# Fitting a helix to a charged patch on an AMP-binding enzyme

Charged protein surfaces are awkward to bind: their side chains are already well served by water, and a partner must repay the cost of displacing it. This site, on a bacterial AMP-binding enzyme, set an arginine-rich helix beside acidic residues, with a tyrosine and a proline offering a little nonpolar surface.

Target sequence: MESVLAQHPAVAECSVIGAPDEVRGEVIEAYVVLRDGHDAAPELATELQQLVKTRYAAHAYPRTIHFLDALPKTPSGKTQRYLLRNRRRTELSGREAQ

Starting minibinder: SKKELKRAKRKLRYEVKYLIYVLADVADNEDDKYLAKLVKKLDKSLSKIMKGKKVLKNLKKIRKILKKNKKKYAEFEDIFDAGIKAVEKLIALQ

Predicted starting complex, target first:
């Protein structure tokens, strides 16, 4: 899935995670860094989802596309996916807690 | 009740899976072999609980693992506590 998203000319890099969901058990989310000259627009998010549906699997695509300026990384260059998970959980909890 | 039990099982699955994913990511990022083994034990016990196999035994196993290791991984204390709370709720319904 990440390799399919990375083929899009607007995508500099991406990370795909499975996130637990209370109702569905698990949902797929993508975190995307765009190349210079591309805007983080809802239309682009839809385009990326459609790309995965057509080139990877019609029923296994990211439910949400998150645009970031950079992916969090270790000094050795590994993506710190747990920080992406924590950001999302905090975001959802912040909306519920208010 | 049957509805209360179903809800508690979903909450347990959610909280323990979240913890498992976070700890697996950390184990890989930090090359922490102790944590990697802990993740495998948690995942195995959760899977048995979801299949209805030795449910109380595996709930107590998860609880023991989480309580024993919470201090060592203190930056994740909130998700350890959420997991413990979910486990204890389901134990009470057994």
């Amino acid at each position: 899935m990440e390799s399919v998203l990375a083929q899009h000319p607007a995508v500099a890099e991406c990370s795909v995670i499975g996130a637990p969901d209370e109702v569905r058990g698990e949902v797929i989310e993508a975190y995307v860094v765009l190349r210079d000259g591309h805007d983080a627009a809802p239309e682009l998010a839809t385009e990326l989802q459609q790309l995965v549906k057509t080139r990877y699997a019609a029923h296994a695509y990211p439910r949400t596309i998150h645009f970031l300026d950079a992916l969090p990384k270790t000094p050795s260059g590994k993506t710190q996916r747990y920080l992406l998970r924590n950001r999302r959980r905090t975001e959802l909890s912040g909306r519920e807690a208010q | 009740s049957k509805k209360e039990l179903k809800r508690a099982k979903r909450k347990l699955r959610y909280e323990v899976k979240y913890l498992i994913y976070v700890l697996a990511d950390v184990a890989d990022n930090e090359d922490d072999k102790y944590l990697a083994k802990l993740v495998k034990k948690l995942d195995k016990s959760l899977s048995k609980i979801m299949k209805g196999k030795k449910v109380l035994k595996n709930l107590k196993k998860i609880r023991k693992i989480l309580k024993k290791n919470k201090k060592k991984y203190a930056e994740f204390e909130d998700i350890f506590d959420a997991g413990i709370k979910a486990v204890e709720k389901l134990i009470a319904l057994q």

All structures and binding changes described here came from computation, and none were observed experimentally. Each step was made on, and compared with, the best design so far.

## Step 1

The binder changed from Y to R at position 14 and V to L at 22, both in its first helix. Y14 had rested on target P20, D21 and E22, and V22 on target R85. The variant was predicted to bind far worse. No reliable pose emerged, leaving either change a possible cause.

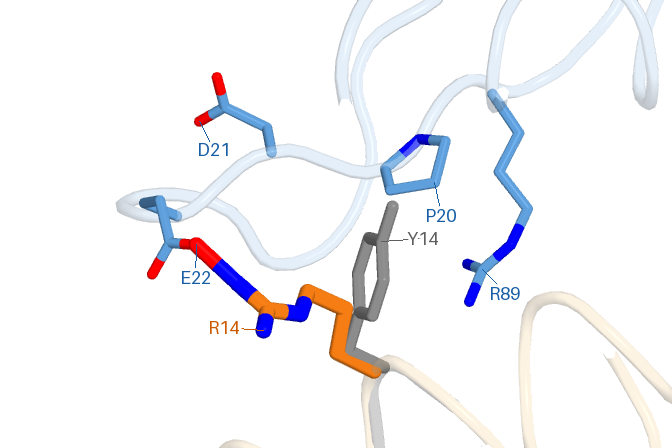
Y to R at position 14 near target P20, D21, E22 and R89, with the old side chain gray, the new one orange and target residues blue. Only one of the repeated predictions is pictured each time, with dashes for its possible hydrogen bonds; the text counts only contacts that most of the models share.

## Step 2

Next came Y to D at position 21 and A to G at 82, in the fourth helix. Y21 had touched target P20 and R85 and hydrogen-bonded to E26, while A82 grazed R89. The modelled interface improved, and both changes were kept. D21 formed a salt bridge with target R85, perhaps outweighing repulsion from nearby E26. G82 had no lasting contact, though its contribution could not be separated.

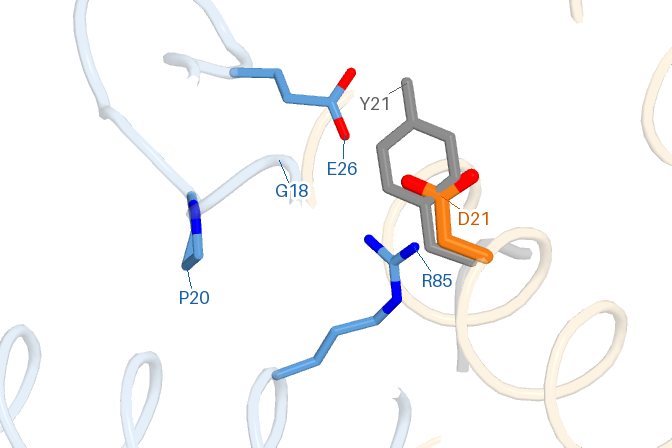
Y to D at position 21, with target G18, P20, E26 and R85.

## Step 3

This step changed K to Q at position 9, which had no stable contact, and V to D at 22, which lay against target Y82 and R85. The modelled interaction became much weaker, with no dependable pose. An acid near arginines looks sensible, and the contacts did not explain the result.

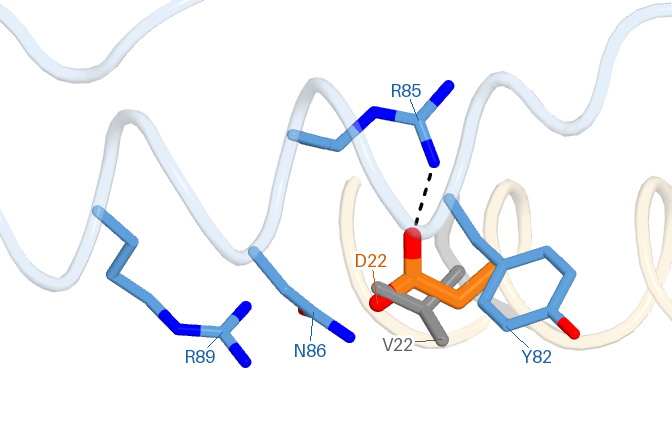
V to D at position 22, with target Y82, R85, N86 and R89.

## Step 4

A single change, Y to L at position 18, replaced a residue that leaned on target R85 and R89 and hydrogen-bonded to the N86 backbone. It was expected to reduce affinity sharply. The binder had no clear placement, suggesting that this design relied on the ring or its hydroxyl.

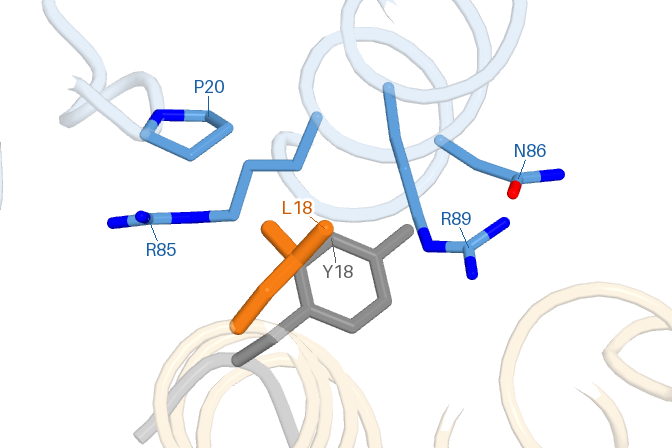
Y to L at position 18, with target P20, R85, N86 and R89.

## Step 5

Y to L at position 18 returned, joined by L to Y at 19. Y18 had engaged target R85, N86 and R89, whereas L19 had no regular partner. Predicted binding was far worse, again without a credible pose. A neighboring tyrosine apparently could not replace the one removed.

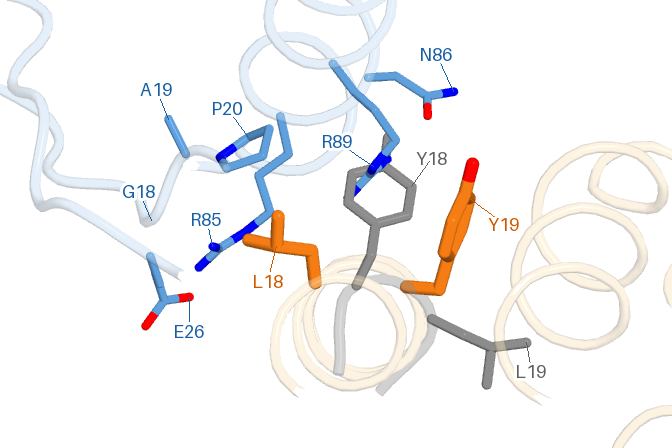
Y to L at position 18 and L to Y at 19, with target G18, P20, E26, R85 and R89 among the residues drawn.

## Step 6

The change was D to M at position 25. D25 had contacted target R81 and Y82, hydrogen-bonded to the Y82 backbone and made a salt bridge with R85. The modelled interface deteriorated badly, and no pose was convincing. Methionine can make neither polar interaction, the likely reason.

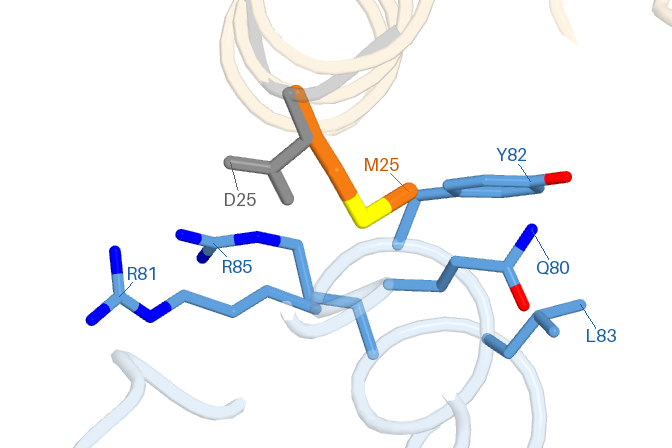
D to M at position 25, overlaid on the earlier pose, with target R81, Y82 and R85.

## Step 7

L to Y at position 19 was tried alone, replacing a leucine with no consistent target contact. This design was predicted to bind better and was carried forward. Y19 only brushed target R89, but other contacts shifted: binder Y14 left target P20 for G25 and E26, binder K17 reached E26, and binder Y18 lost its hydrogen bond. The benefit may have come from this resettling.

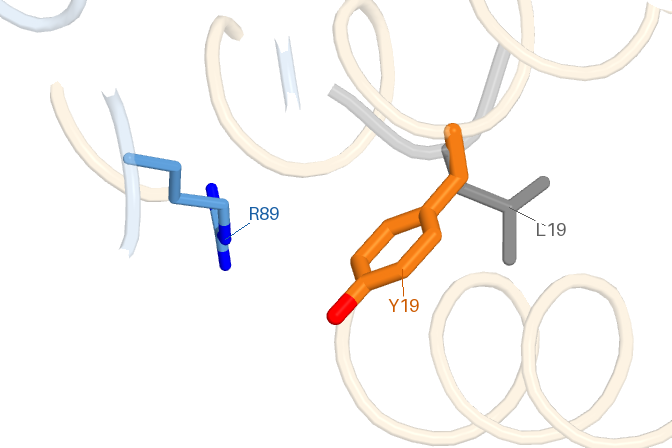
L to Y at position 19, with target R89.

## Step 8

Here the changes were R to L at position 10 and D to R at 25. R10 had touched target R24 and hydrogen-bonded to the V23 backbone; D25 held Y82 and R85. A steep drop in affinity was predicted, with no trustworthy pose. Reversing the charge beside target R85 plausibly caused repulsion, though losing binder R10 may also have mattered.

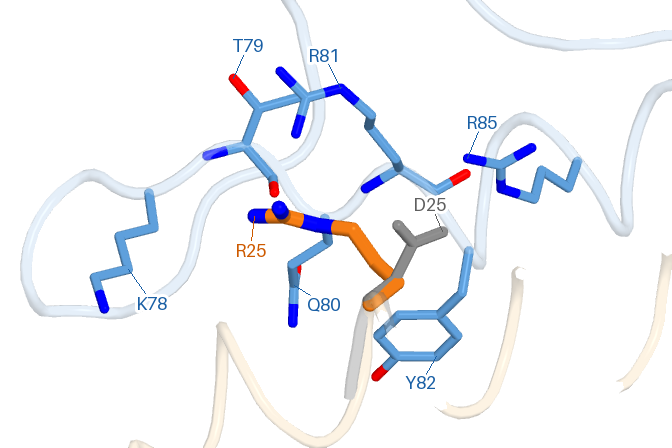
D to R at position 25, overlaid on the earlier pose, with target R81, Y82 and R85.

## Step 9

Two conservative changes followed: Y to F at position 14, which lay on target G25 and E26, and D to N at 25, the partner of target R85. The modelled interaction weakened greatly and the pose became uncertain. Asparagine keeps aspartate's shape without its charge, hinting that the charge mattered, but the lost tyrosine hydroxyl could share the blame.

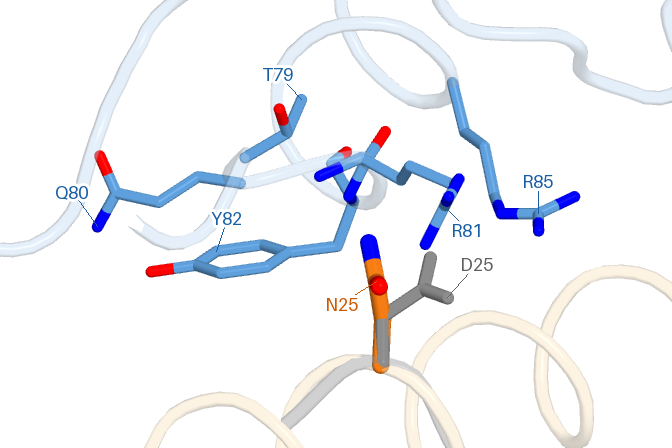
D to N at position 25, overlaid on the earlier pose, with target R81, Y82 and R85.

## Step 10

The binder went from R to N at position 7 and D to W at 21. R7 had skimmed target E22, and D21 paired with target R85 while sitting close to E26. The variant was expected to bind much worse. N7 made no lasting contact, W21 lay on R85 without a salt bridge, and binder V26 lost target Y82. The bulky ring may have disturbed the fit.

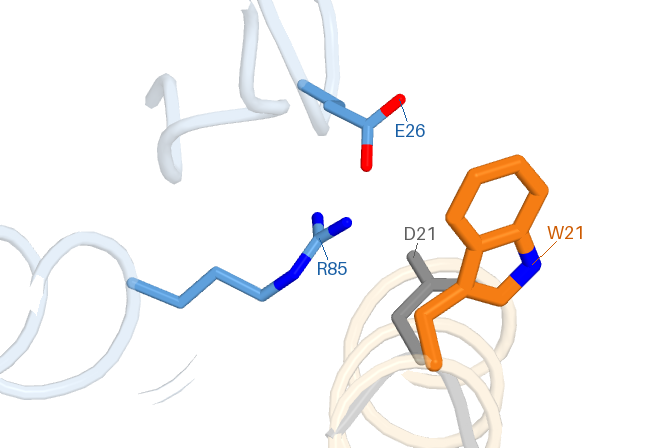
D to W at position 21, with target E26 and R85.

## Step 11

This step combined Y to L at position 18 with V to D at 22. Y18 had rested on target R85 and R89, and V22 on Y82. The pair was expected to enhance affinity, and it joined the best design so far. L18 nestled against target G18, P20, E26 and R85, while D22 kept Y82 and formed salt bridges with R85 and R89. Binder K11 paired with target E22, although binder E15 lost R89 and binder D21 lost R85.

Only D22 distinguished this design from step 5, so the acid accounted for that difference. Its poor showing in step 3, alongside Q9, Y18 and L19, suggested that it needed the right neighbors. Perhaps the smaller leucine let it reach the arginines.

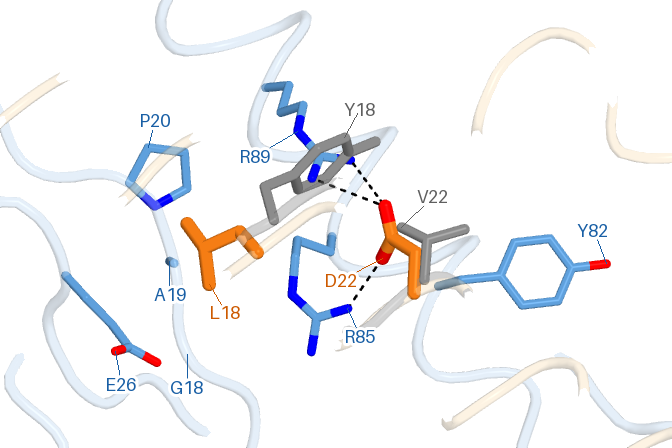
Y to L at position 18 and V to D at 22, with target G18, P20, E26, Y82, R85 and R89.

## Step 12

The changes were D to G at position 21, close to target E26, and D to L at 22, which bridged target R85 and R89. The modelled interface became far poorer, with no settled pose. Leucine cannot form those salt bridges, and glycine may also have loosened the helix.

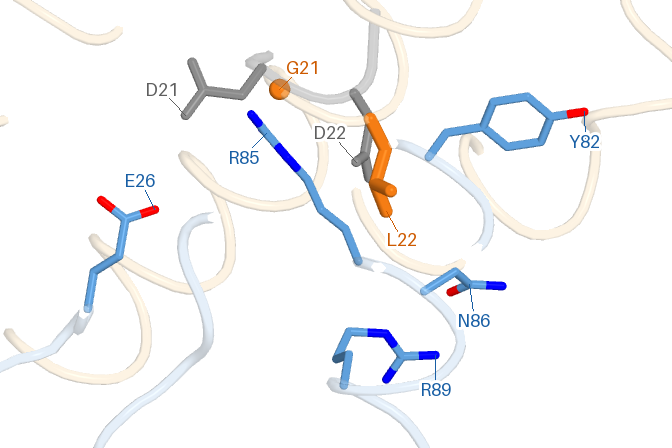
D to L at position 22 and D to G at 21, with target E26, Y82, R85, N86 and R89.

## Step 13

Next were D to K at position 28 and I to E at 79, in the fourth helix. D28 had held target K78 by a salt bridge and a backbone hydrogen bond; I79 sat against Y82. Predicted binding fell heavily. K28 kept only the backbone bond, and E79 just grazed target Y82 and N86. Either the lost charge pair or the lost nonpolar cover could explain it.

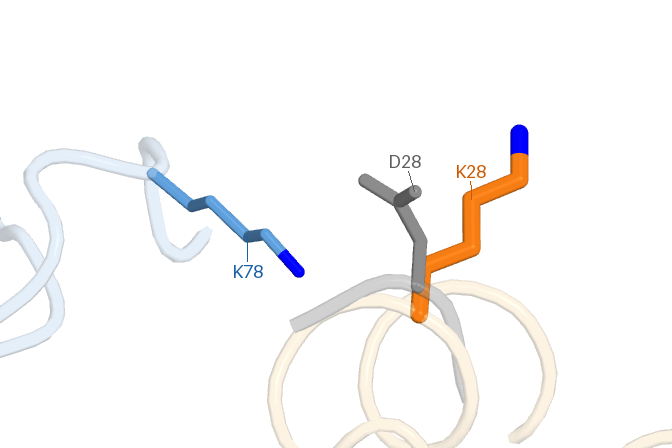
D to K at position 28, with target K78.

## Step 14

R to K at position 7, in slight contact with target E22, accompanied D to N at 22, the partner of target R85 and R89. The modelled interaction was much weaker. N22 still touched Y82 but traded both salt bridges for a hydrogen bond to R85. K7 had no stable partner, and binder K11 lost target E22. The missing negative charge seemed the likelier cause.

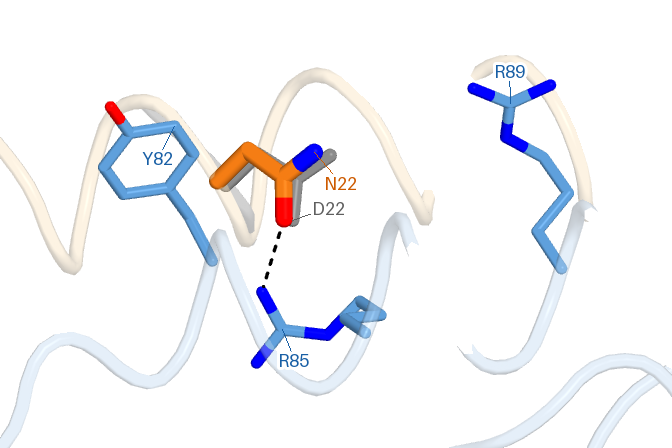
D to N at position 22, with target Y82, R85 and R89.

## Step 15

This variant changed D to N at position 21, near target E26, and D to R at 22, between target R85 and R89. It was predicted to bind far worse and found no reliable pose. A third arginine there would probably be repelled, masking any relief from neutralizing position 21.

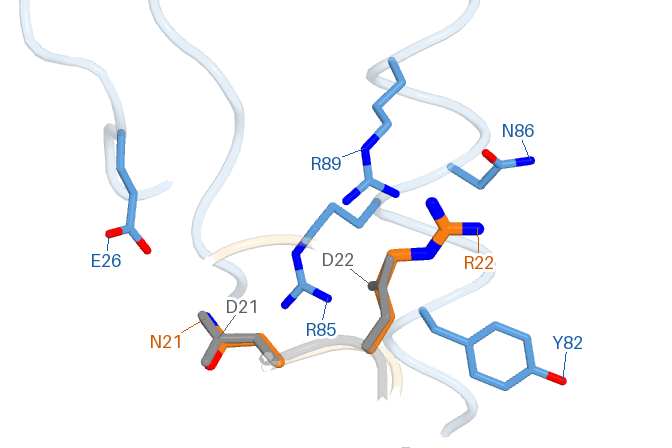
D to R at position 22 and D to N at 21, overlaid on the earlier pose, with target E26, Y82, R85, N86 and R89.

## Step 16

D to H at position 21, beside target E26, came with N to K at 29. N29 had touched target T74 and Q80 and hydrogen-bonded to the T79 backbone. A large loss of affinity was expected, and the pose was unresolved. Lysine may have broken that bond and brought positive charge near target K78, though the histidine could also have contributed.

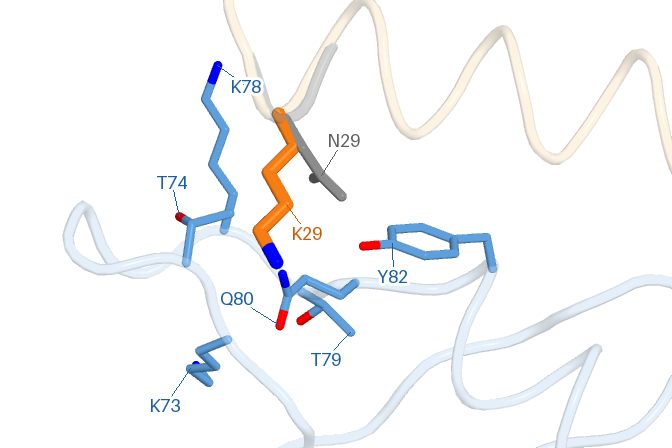
N to K at position 29, overlaid on the earlier pose, with target T74, K78, T79 and Q80.

## What this target wants

The best design overall came from step 11 and carried L18, Y19, D21, D22 and G82. It had a confidently modelled interface and was predicted to bind far better than the start.

Final sequence: SKKELKRAKRKLRYEVKLYIDDLADVADNEDDKYLAKLVKKLDKSLSKIMKGKKVLKNLKKIRKILKKNKKKYAEFEDIFDGGIKAVEKLIALQ

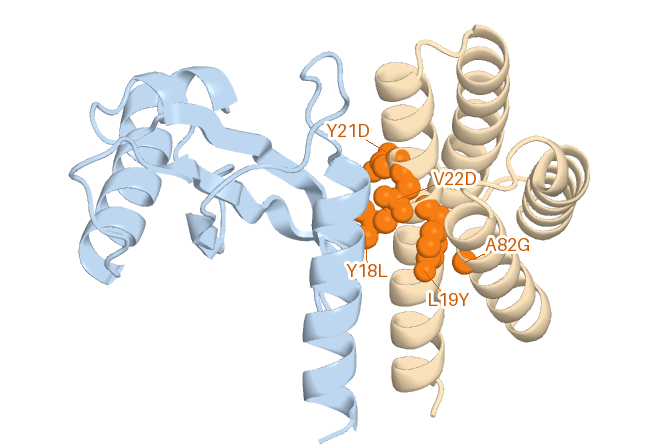
The final complex, with the target pale blue, the binder pale orange and side chains that differ from the start as orange spheres.

The predictions favored one helix with charges matching the target's. Binder D22 and D25 met target R85, D22 also reached R89, and binder D28 and D31 paired with target K78. Toward the other end, binder K11 met target E22 and E96, and binder K17 met E26.

Shape filled in the rest. Binder V26, F76 and I79 covered target Y82, Y14 lay on target G25 and E26, Y19 rested on R89, and N29 hydrogen-bonded to the T79 backbone. Leucine at 18 fitted against target P20 but was favored only with D22. Aspartate remained at 21 despite nearby target E26, though it was never changed alone.

The predictions argued against neutralizing or reversing the acids at 22 and 25 and, less directly, against positive charge at 28 or 29. They also discouraged judging positions 18 and 22 separately, since the preferred side chain depended on its neighbors.